Researcher: The target is a bacterial tRNA/rRNA methyltransferase, or possibly one domain of it: MSYFVYIILCDNNRYYVGHTNNLESRFSRHLQKTGAKFTAQNKPIKILWQQEFNSEIEAIKREKQIKGWTKAKKEKLINKIWD

The starting minibinder is: SRVRRRIRRLRRRFLRSSPAARRKARRRIRRLRRALERGDEEALSEQARAVLASDLGSPEAQFLFYLVELAQQANERSPEARERMIEILRRAEQ

This is the structural model for those sequences.
């Protein structure tokens, strides 16, 4: 069982923070239904970071934590991936 | 390393997917590898959007999600990182 918290860069130069699970599969289908909105306004351009969890509660906690960070603090997390 | 362990874990789950799901995912991995070989940032972005629009609960999508993340970072980091990532993608296609 896997839950992922992720950070993506959109073409408006903003970071989007989210998480995935079986419910996120339904949200992915919802995004497909509104895909014109994605491509018209806030198109994802890069997957910047992810972290895997065995628990949705822990994934939600991490997501909320990261959403509260400054852009600079998110960037510190992103830059550790090749160490 | 943490990267290699995570690749192995995600690949193990992906390999338990149906033969049809594995074939489809391998075609997407091939497209990702070719985009990275060209250094084609827009093609890499197209792969990111494709996986984000897919069923992210599936093992194949989670594997692809991580591979796209690594490919985009490698493309920006160095020629050595790019070559290392191209090799990873070649193995993942098999």
């Amino acid at each position: 069982m896997s839950y992922f918290v992720y950070i993506i860069l959109c073409d408006n130069n903003r970071y989007y923070v989210g998480h995935t699970n079986n419910l996120e599969s339904r949200f992915s289908r919802h995004l497909q239904k509104t895909g014109a909105k994605f491509t018209a306004q806030n198109k994802p351009i890069k997957i910047l970071w992810q972290q895997e969890f065995n628990s949705e509660i822990e994934a939600i906690k991490r997501e909320k934590q990261i959403k509260g960070w400054t852009k600079a603090k998110k960037e510190k997390l992103i830059n550790k991936i090749w160490d | 390393s943490r990267v290699r362990r995570r690749i192995r874990r995600l690949r193990r789950r992906f390999l338990r997917s149906s033969p049809a799901a594995r074939r489809k995912a391998r075609r997407r991995i091939r497209r990702l590898r070719r985009a990275l070989e060209r250094g084609d940032e827009e093609a890499l972005s197209e792969q990111a959007r494709a996986v984000l629009a897919s069923d992210l609960g599936s093992p194949e999508a989670q594997f692809l999600f991580y591979l796209v993340e690594l490919a985009q970072q490698a493309n920006e980091r160095s020629p050595e990182a790019r070559e290392r990532m191209i090799e990873i993608l070649r193995r993942a296609e098999q």

Modeller: All the structures and outcomes here are computed, not measured, and real binding may differ.

Researcher: Should swapping the binder's leucine 70 to isoleucine and glutamine 72 to methionine make it bind worse?

Modeller: Yes, it is predicted to bind far worse. Both sit on binder helix 4. Leu70 rests against the target's Trp82, while Gln72 touches the target's Lys46 and hydrogen-bonds to the backbone of Ile45 and Ile47. Methionine cannot replace those bonds, but the mutant has no reliable placement and either swap could be responsible.

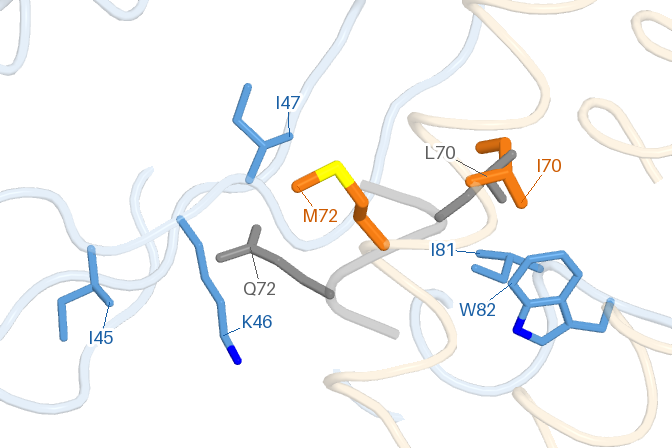
Glutamine 72 to methionine and leucine 70 to isoleucine, with old side chains gray, new ones orange, and target residues including Ile45, Ile47 and Trp82 blue. Here and below, any dashes link polar atoms that lie close in one sampled model; a bond that most other predictions lack is treated as absent in the text.

Researcher: Would you expect serine 45 to tryptophan, with leucine 52 to methionine, to loosen the binder's hold?

Modeller: Yes, the predicted hold loosens greatly. On binder helix 3, Ser45 hydrogen-bonds to the backbone of the target's Ile45, and Leu52 nestles against the target's Ile8 and Pro44. Tryptophan may be too bulky here, but no dependable complex emerges, and the swaps cannot be judged separately.

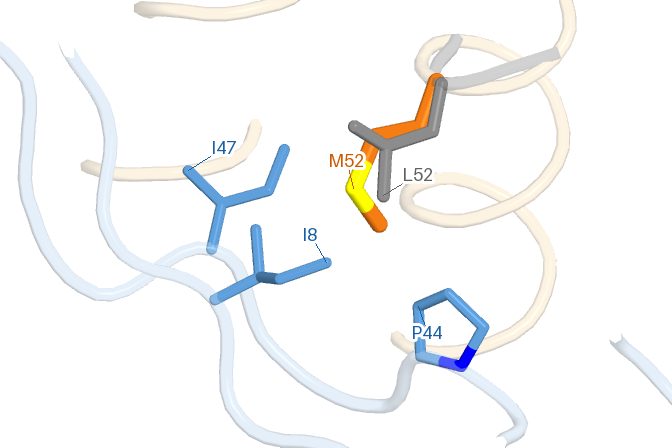
Leucine 52 to methionine, overlaid on the earlier pose, near the target's Ile8, Pro44 and Ile47.

Researcher: Do leucine 10 to phenylalanine and alanine 48 to serine strengthen binding?

Modeller: No, predicted binding gets much weaker. Leu10, on binder helix 1, meets the target's Phe4, and Ala48, on helix 3, meets the target's Ile47. A larger ring or a polar hydroxyl could disturb these nonpolar contacts, though the mutant's position is too uncertain to say which.

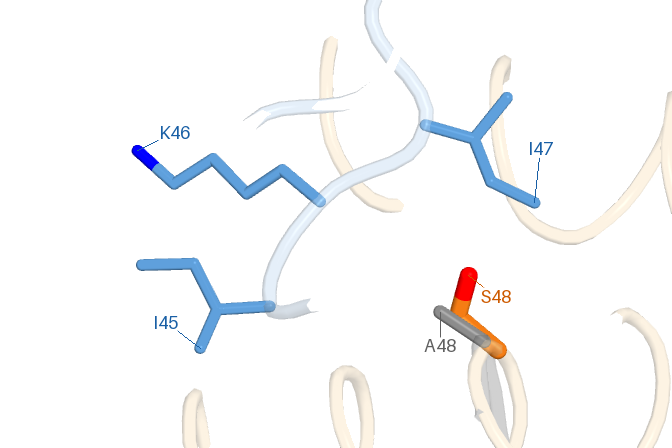
Alanine 48 to serine, overlaid on the earlier pose, beside the target's Ile45, Lys46 and Ile47.

Researcher: Should phenylalanine 65 to leucine be considered a downgrade?

Modeller: Yes, a large predicted downgrade, with no trustworthy arrangement of the complex. The ring on binder helix 4 spans the target's Tyr6, Ile47 and Gln50. Leucine offers less surface, which this design apparently cannot spare. The starting design stays the best so far.

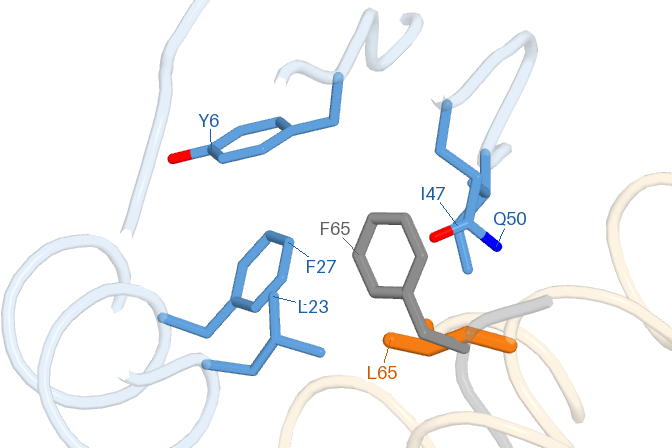
Phenylalanine 65 to leucine among target residues including Tyr6, Ile47 and Gln50.

Researcher: Is glutamate 69 to isoleucine an improvement?

Modeller: Yes, a predicted improvement, and it becomes the best design so far. Glu69, on binder helix 4, lies against the target's Ile47, Leu48 and Trp49 and hydrogen-bonds to Gln50. Isoleucine gives up the bond but touches all of these and also reaches the target's Ile81. This greasy patch probably prefers a hydrocarbon to a charge.

Elsewhere, the binder's Leu52 gains the target's Leu23 and Ile47, while some contacts lapse, including the hydrogen bond from the binder's Arg13 to the target's Ser2.

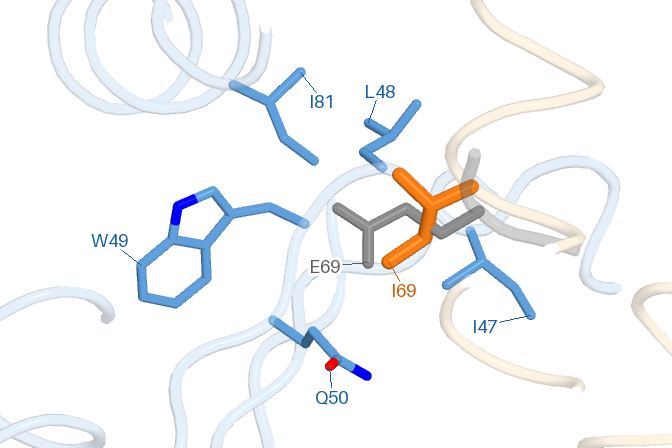
Glutamate 69 to isoleucine by the target's Ile47, Leu48, Trp49, Gln50 and Ile81.

Researcher: With Ile69 in place, should glutamine 62 to tyrosine and arginine 77 to leucine make binding worse?

Modeller: Yes, far worse in the prediction. On binder helix 4, Gln62 touches the target's Phe4 and hydrogen-bonds to Tyr6, while Arg77 lies against the target's Trp82. Tyrosine might crowd its neighbours, and leucine lacks arginine's reach, but without a credible complex neither can be singled out.

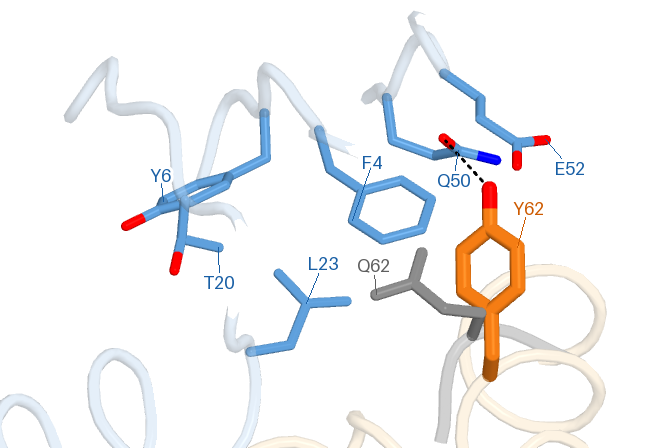
Glutamine 62 to tyrosine near target residues including Phe4, Tyr6 and Gln50.

Researcher: Would you expect glutamine 73 to arginine, with alanine 81 to leucine, to loosen the hold?

Modeller: No, the modelled hold tightens, and both swaps are carried forward. Gln73, on binder helix 4, touches the target's Trp82, whereas arginine hydrogen-bonds to the target's Asn79 and lies along Ile81. On binder helix 5, Ala81 has no lasting contact, but leucine reaches the target's Trp82.

The binder's Leu70 gains a backbone hydrogen bond with that tryptophan and Ala74 meets it too, although Arg77 lets go. Enclosing the large ring plausibly helps, but the credit belongs to the pair.

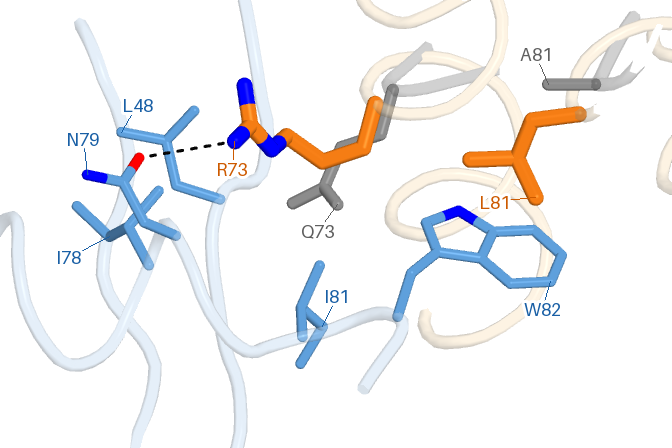
Glutamine 73 to arginine and alanine 81 to leucine around the target's Asn79, Ile81 and Trp82.

Researcher: Do arginine 13 to methionine and serine 54 to asparagine strengthen binding?

Modeller: No, binding is expected to weaken. Arg13, on binder helix 1, forms a salt bridge with the target's Glu52, and neutral methionine finds no stable partner. Binder loop position 54 has no persistent contact before or after, and the binder's Leu52 loses the target's Phe27. The missing salt bridge is a plausible cause, though it isn't isolated.

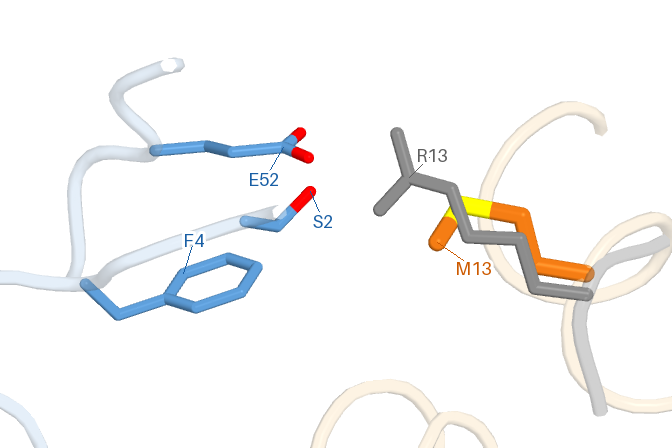
Arginine 13 to methionine near the target's Ser2, Phe4 and Glu52.

Researcher: Should phenylalanine 65 to leucine, made on the best design so far, be considered a downgrade?

Modeller: No, this time it is a predicted upgrade, and it is kept. The binder's Phe65 touches the target's Tyr6 and Ile47, while leucine retains only Tyr6, so the contacts don't explain the gain. Perhaps the binder's Ile69, Arg73 and Leu81 now anchor it well enough to make the ring dispensable. The same swap can fare oppositely in different backgrounds.

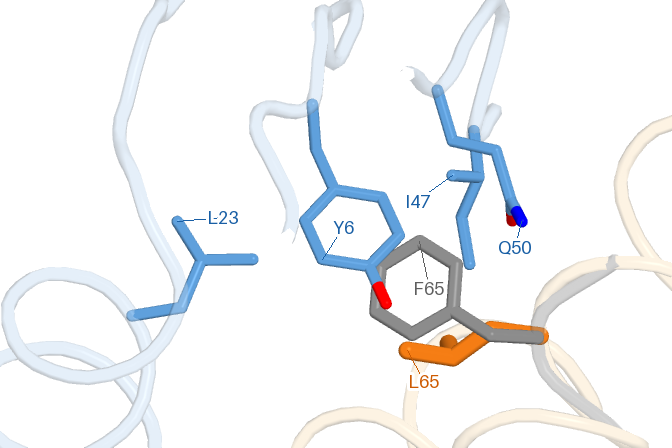
Phenylalanine 65 to leucine beside the target's Tyr6, Leu23, Ile47 and Gln50.

Researcher: Is leucine 56 to tryptophan an improvement?

Modeller: No, it is computed to be a big step backward. Leu56, in the loop between binder helices 3 and 4, sits against the target's Leu23 and Glu24, with a backbone hydrogen bond to Glu24. Tryptophan trades these for the target's Tyr6, Thr20 and Ser25, suggesting that it is too large for leucine's niche.

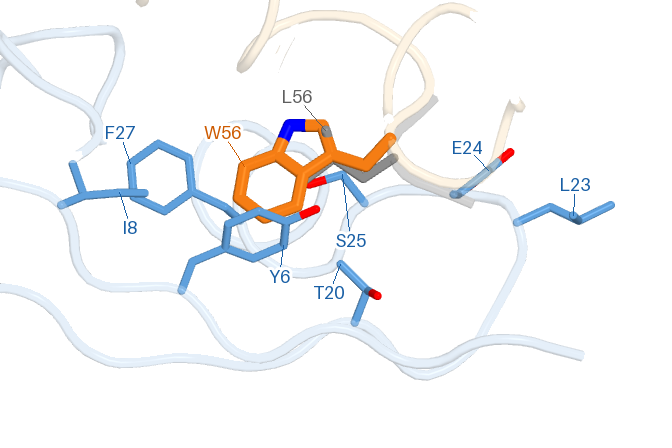
Leucine 56 to tryptophan among target residues including Tyr6, Thr20, Leu23, Glu24 and Ser25.

Researcher: Should aspartate 55 to histidine make binding worse?

Modeller: No, predicted binding is about the same, and the swap isn't kept. Asp55, in that same binder loop, puts a negative charge near the target's Glu24. Histidine replaces the repulsion with a hydrogen bond. That sounds favorable, but water may screen these groups enough that it matters little.

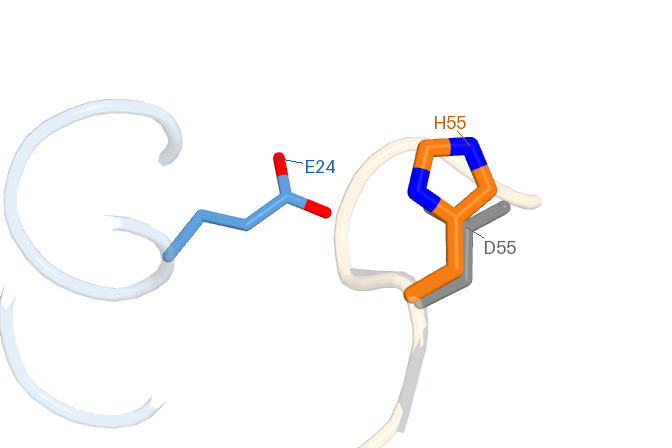
Aspartate 55 to histidine next to the target's Glu24.

Researcher: Would you expect leucine 10 to glutamine, with glutamine 72 to arginine, to loosen the hold?

Modeller: Yes, it loosens sharply in the prediction, leaving no convincing placement. The binder's Leu10 only grazes the target's Phe4 and Gln50, whereas Gln72 bonds to the backbone of the target's Ile45 and Ile47. Arginine lacks the amide's hydrogen-bond acceptor and brings positive charge near the target's Lys46. That makes it a suspect, but neither swap at position 72 appears alone.

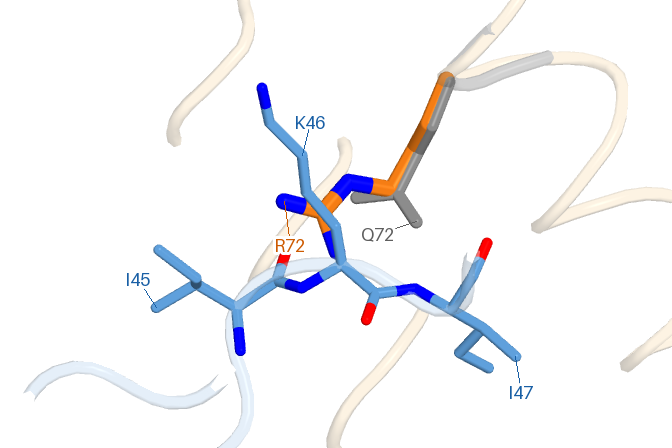
Glutamine 72 to arginine, overlaid on the earlier pose, by the target's Ile45, Lys46 and Ile47.

Researcher: Does serine 45 to methionine strengthen binding?

Modeller: No, modelled binding gets weaker. Methionine still touches the target's Ile45 but loses serine's hydrogen bond to its backbone, and the binder's Arg49 loses touch with the target's Lys43. Together with the tryptophan mutant, this suggests the site suits a small side chain with a hydroxyl.

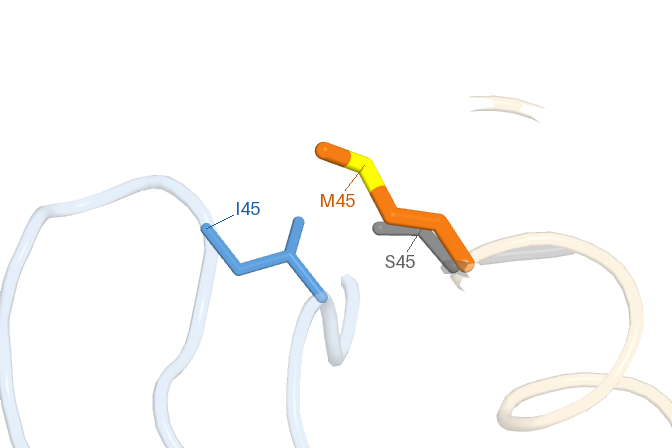
Serine 45 to methionine beside the target's Ile45.

Researcher: Should methionine 85 to phenylalanine be considered a downgrade?

Modeller: Yes, a predicted downgrade. Either side chain on binder helix 5 touches the target's Trp82. With phenylalanine, though, the binder's Ala74 and Ile88 lose that tryptophan and Leu70 loses its backbone hydrogen bond with it. The binder's Arg73 gains a bond to the backbone of the target's Ile78, apparently too little compensation. The rigid ring probably fits this pocket less well than flexible methionine.

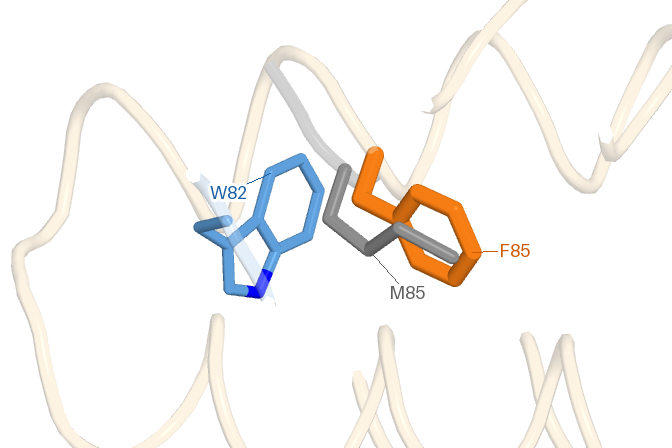
Methionine 85 to phenylalanine by the target's Trp82.

Researcher: Is leucine 70 to asparagine an improvement?

Modeller: No, it's a major step backward in the prediction. The binder's Leu70 lies against the target's Trp82 and shares a backbone hydrogen bond with it, while asparagine holds no lasting contact. The binder shifts, its Val3 leaving that tryptophan and its Ile69 leaving the target's Leu48 and Trp49. A polar amide seems a poor lining for this hydrophobic pocket.

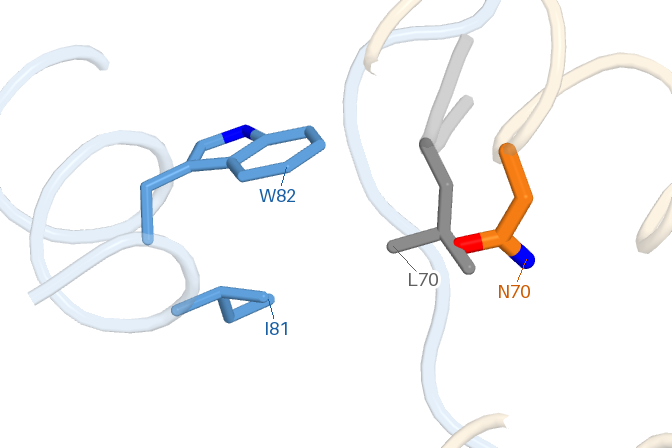
Leucine 70 to asparagine near the target's Ile81 and Trp82.

Researcher: Should glutamine 62 to asparagine make binding worse?

Modeller: No, it is expected to bind about the same, so the binder keeps Gln62. Both amides touch the target's Phe4, and the shorter one evidently reaches far enough.

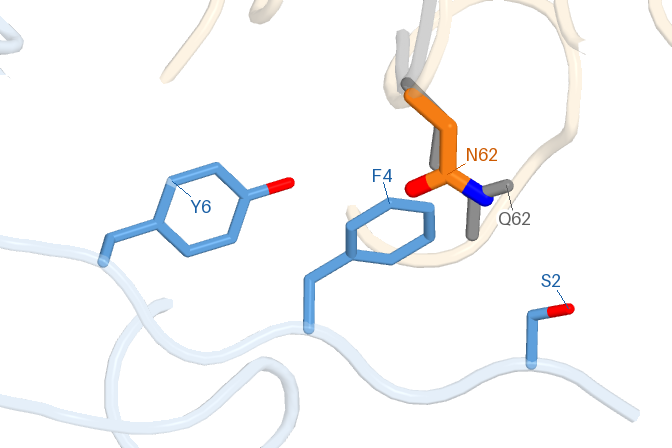
Glutamine 62 to asparagine near the target's Ser2, Phe4 and Tyr6.

Researcher: Which design is best overall?

Modeller: The one combining glutamate 69 to isoleucine, glutamine 73 to arginine, alanine 81 to leucine and phenylalanine 65 to leucine. It is predicted to bind far better than the start, with a confidently modelled interface: SRVRRRIRRLRRRFLRSSPAARRKARRRIRRLRRALERGDEEALSEQARAVLASDLGSPEAQFLLYLVILAQRANERSPELRERMIEILRRAEQ

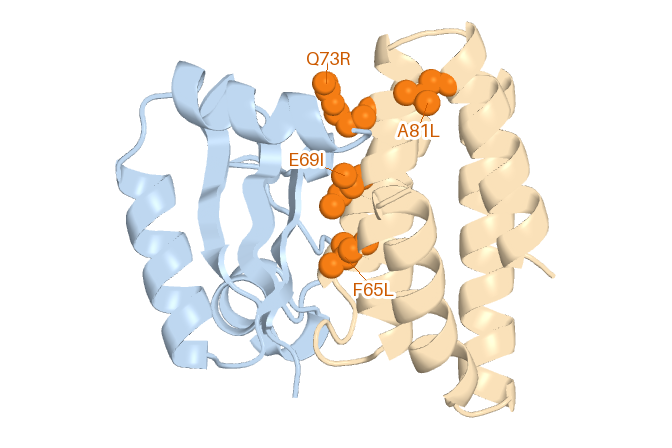
The final complex, with the target pale blue, the binder pale orange and side chains that differ from the start as orange spheres.

Researcher: What does this target want from a binder?

Modeller: The predictions favor a hydrophobic side chain at binder position 69, against the target's stretch from Ile47 to Gln50, and a nonpolar pocket for the target's Trp82, lined by the binder's Leu70, Leu81 and Met85. Arg73 accompanies Leu81, bonding to the target's Asn79. Leucine suits binder position 56, and position 65 too, though only in the improved background.

They also favor keeping the binder's Ser45 hydroxyl for the target's exposed backbone. Less certainly, since they only change in paired swaps, the same goes for the binder's Gln72 amide and for Arg13 opposite the target's Glu52. Binder positions 55 and 62 tolerate histidine and asparagine respectively. They disfavor extra bulk at binder positions 45, 56 and 85, a charged glutamate at 69, and a polar side chain at 70.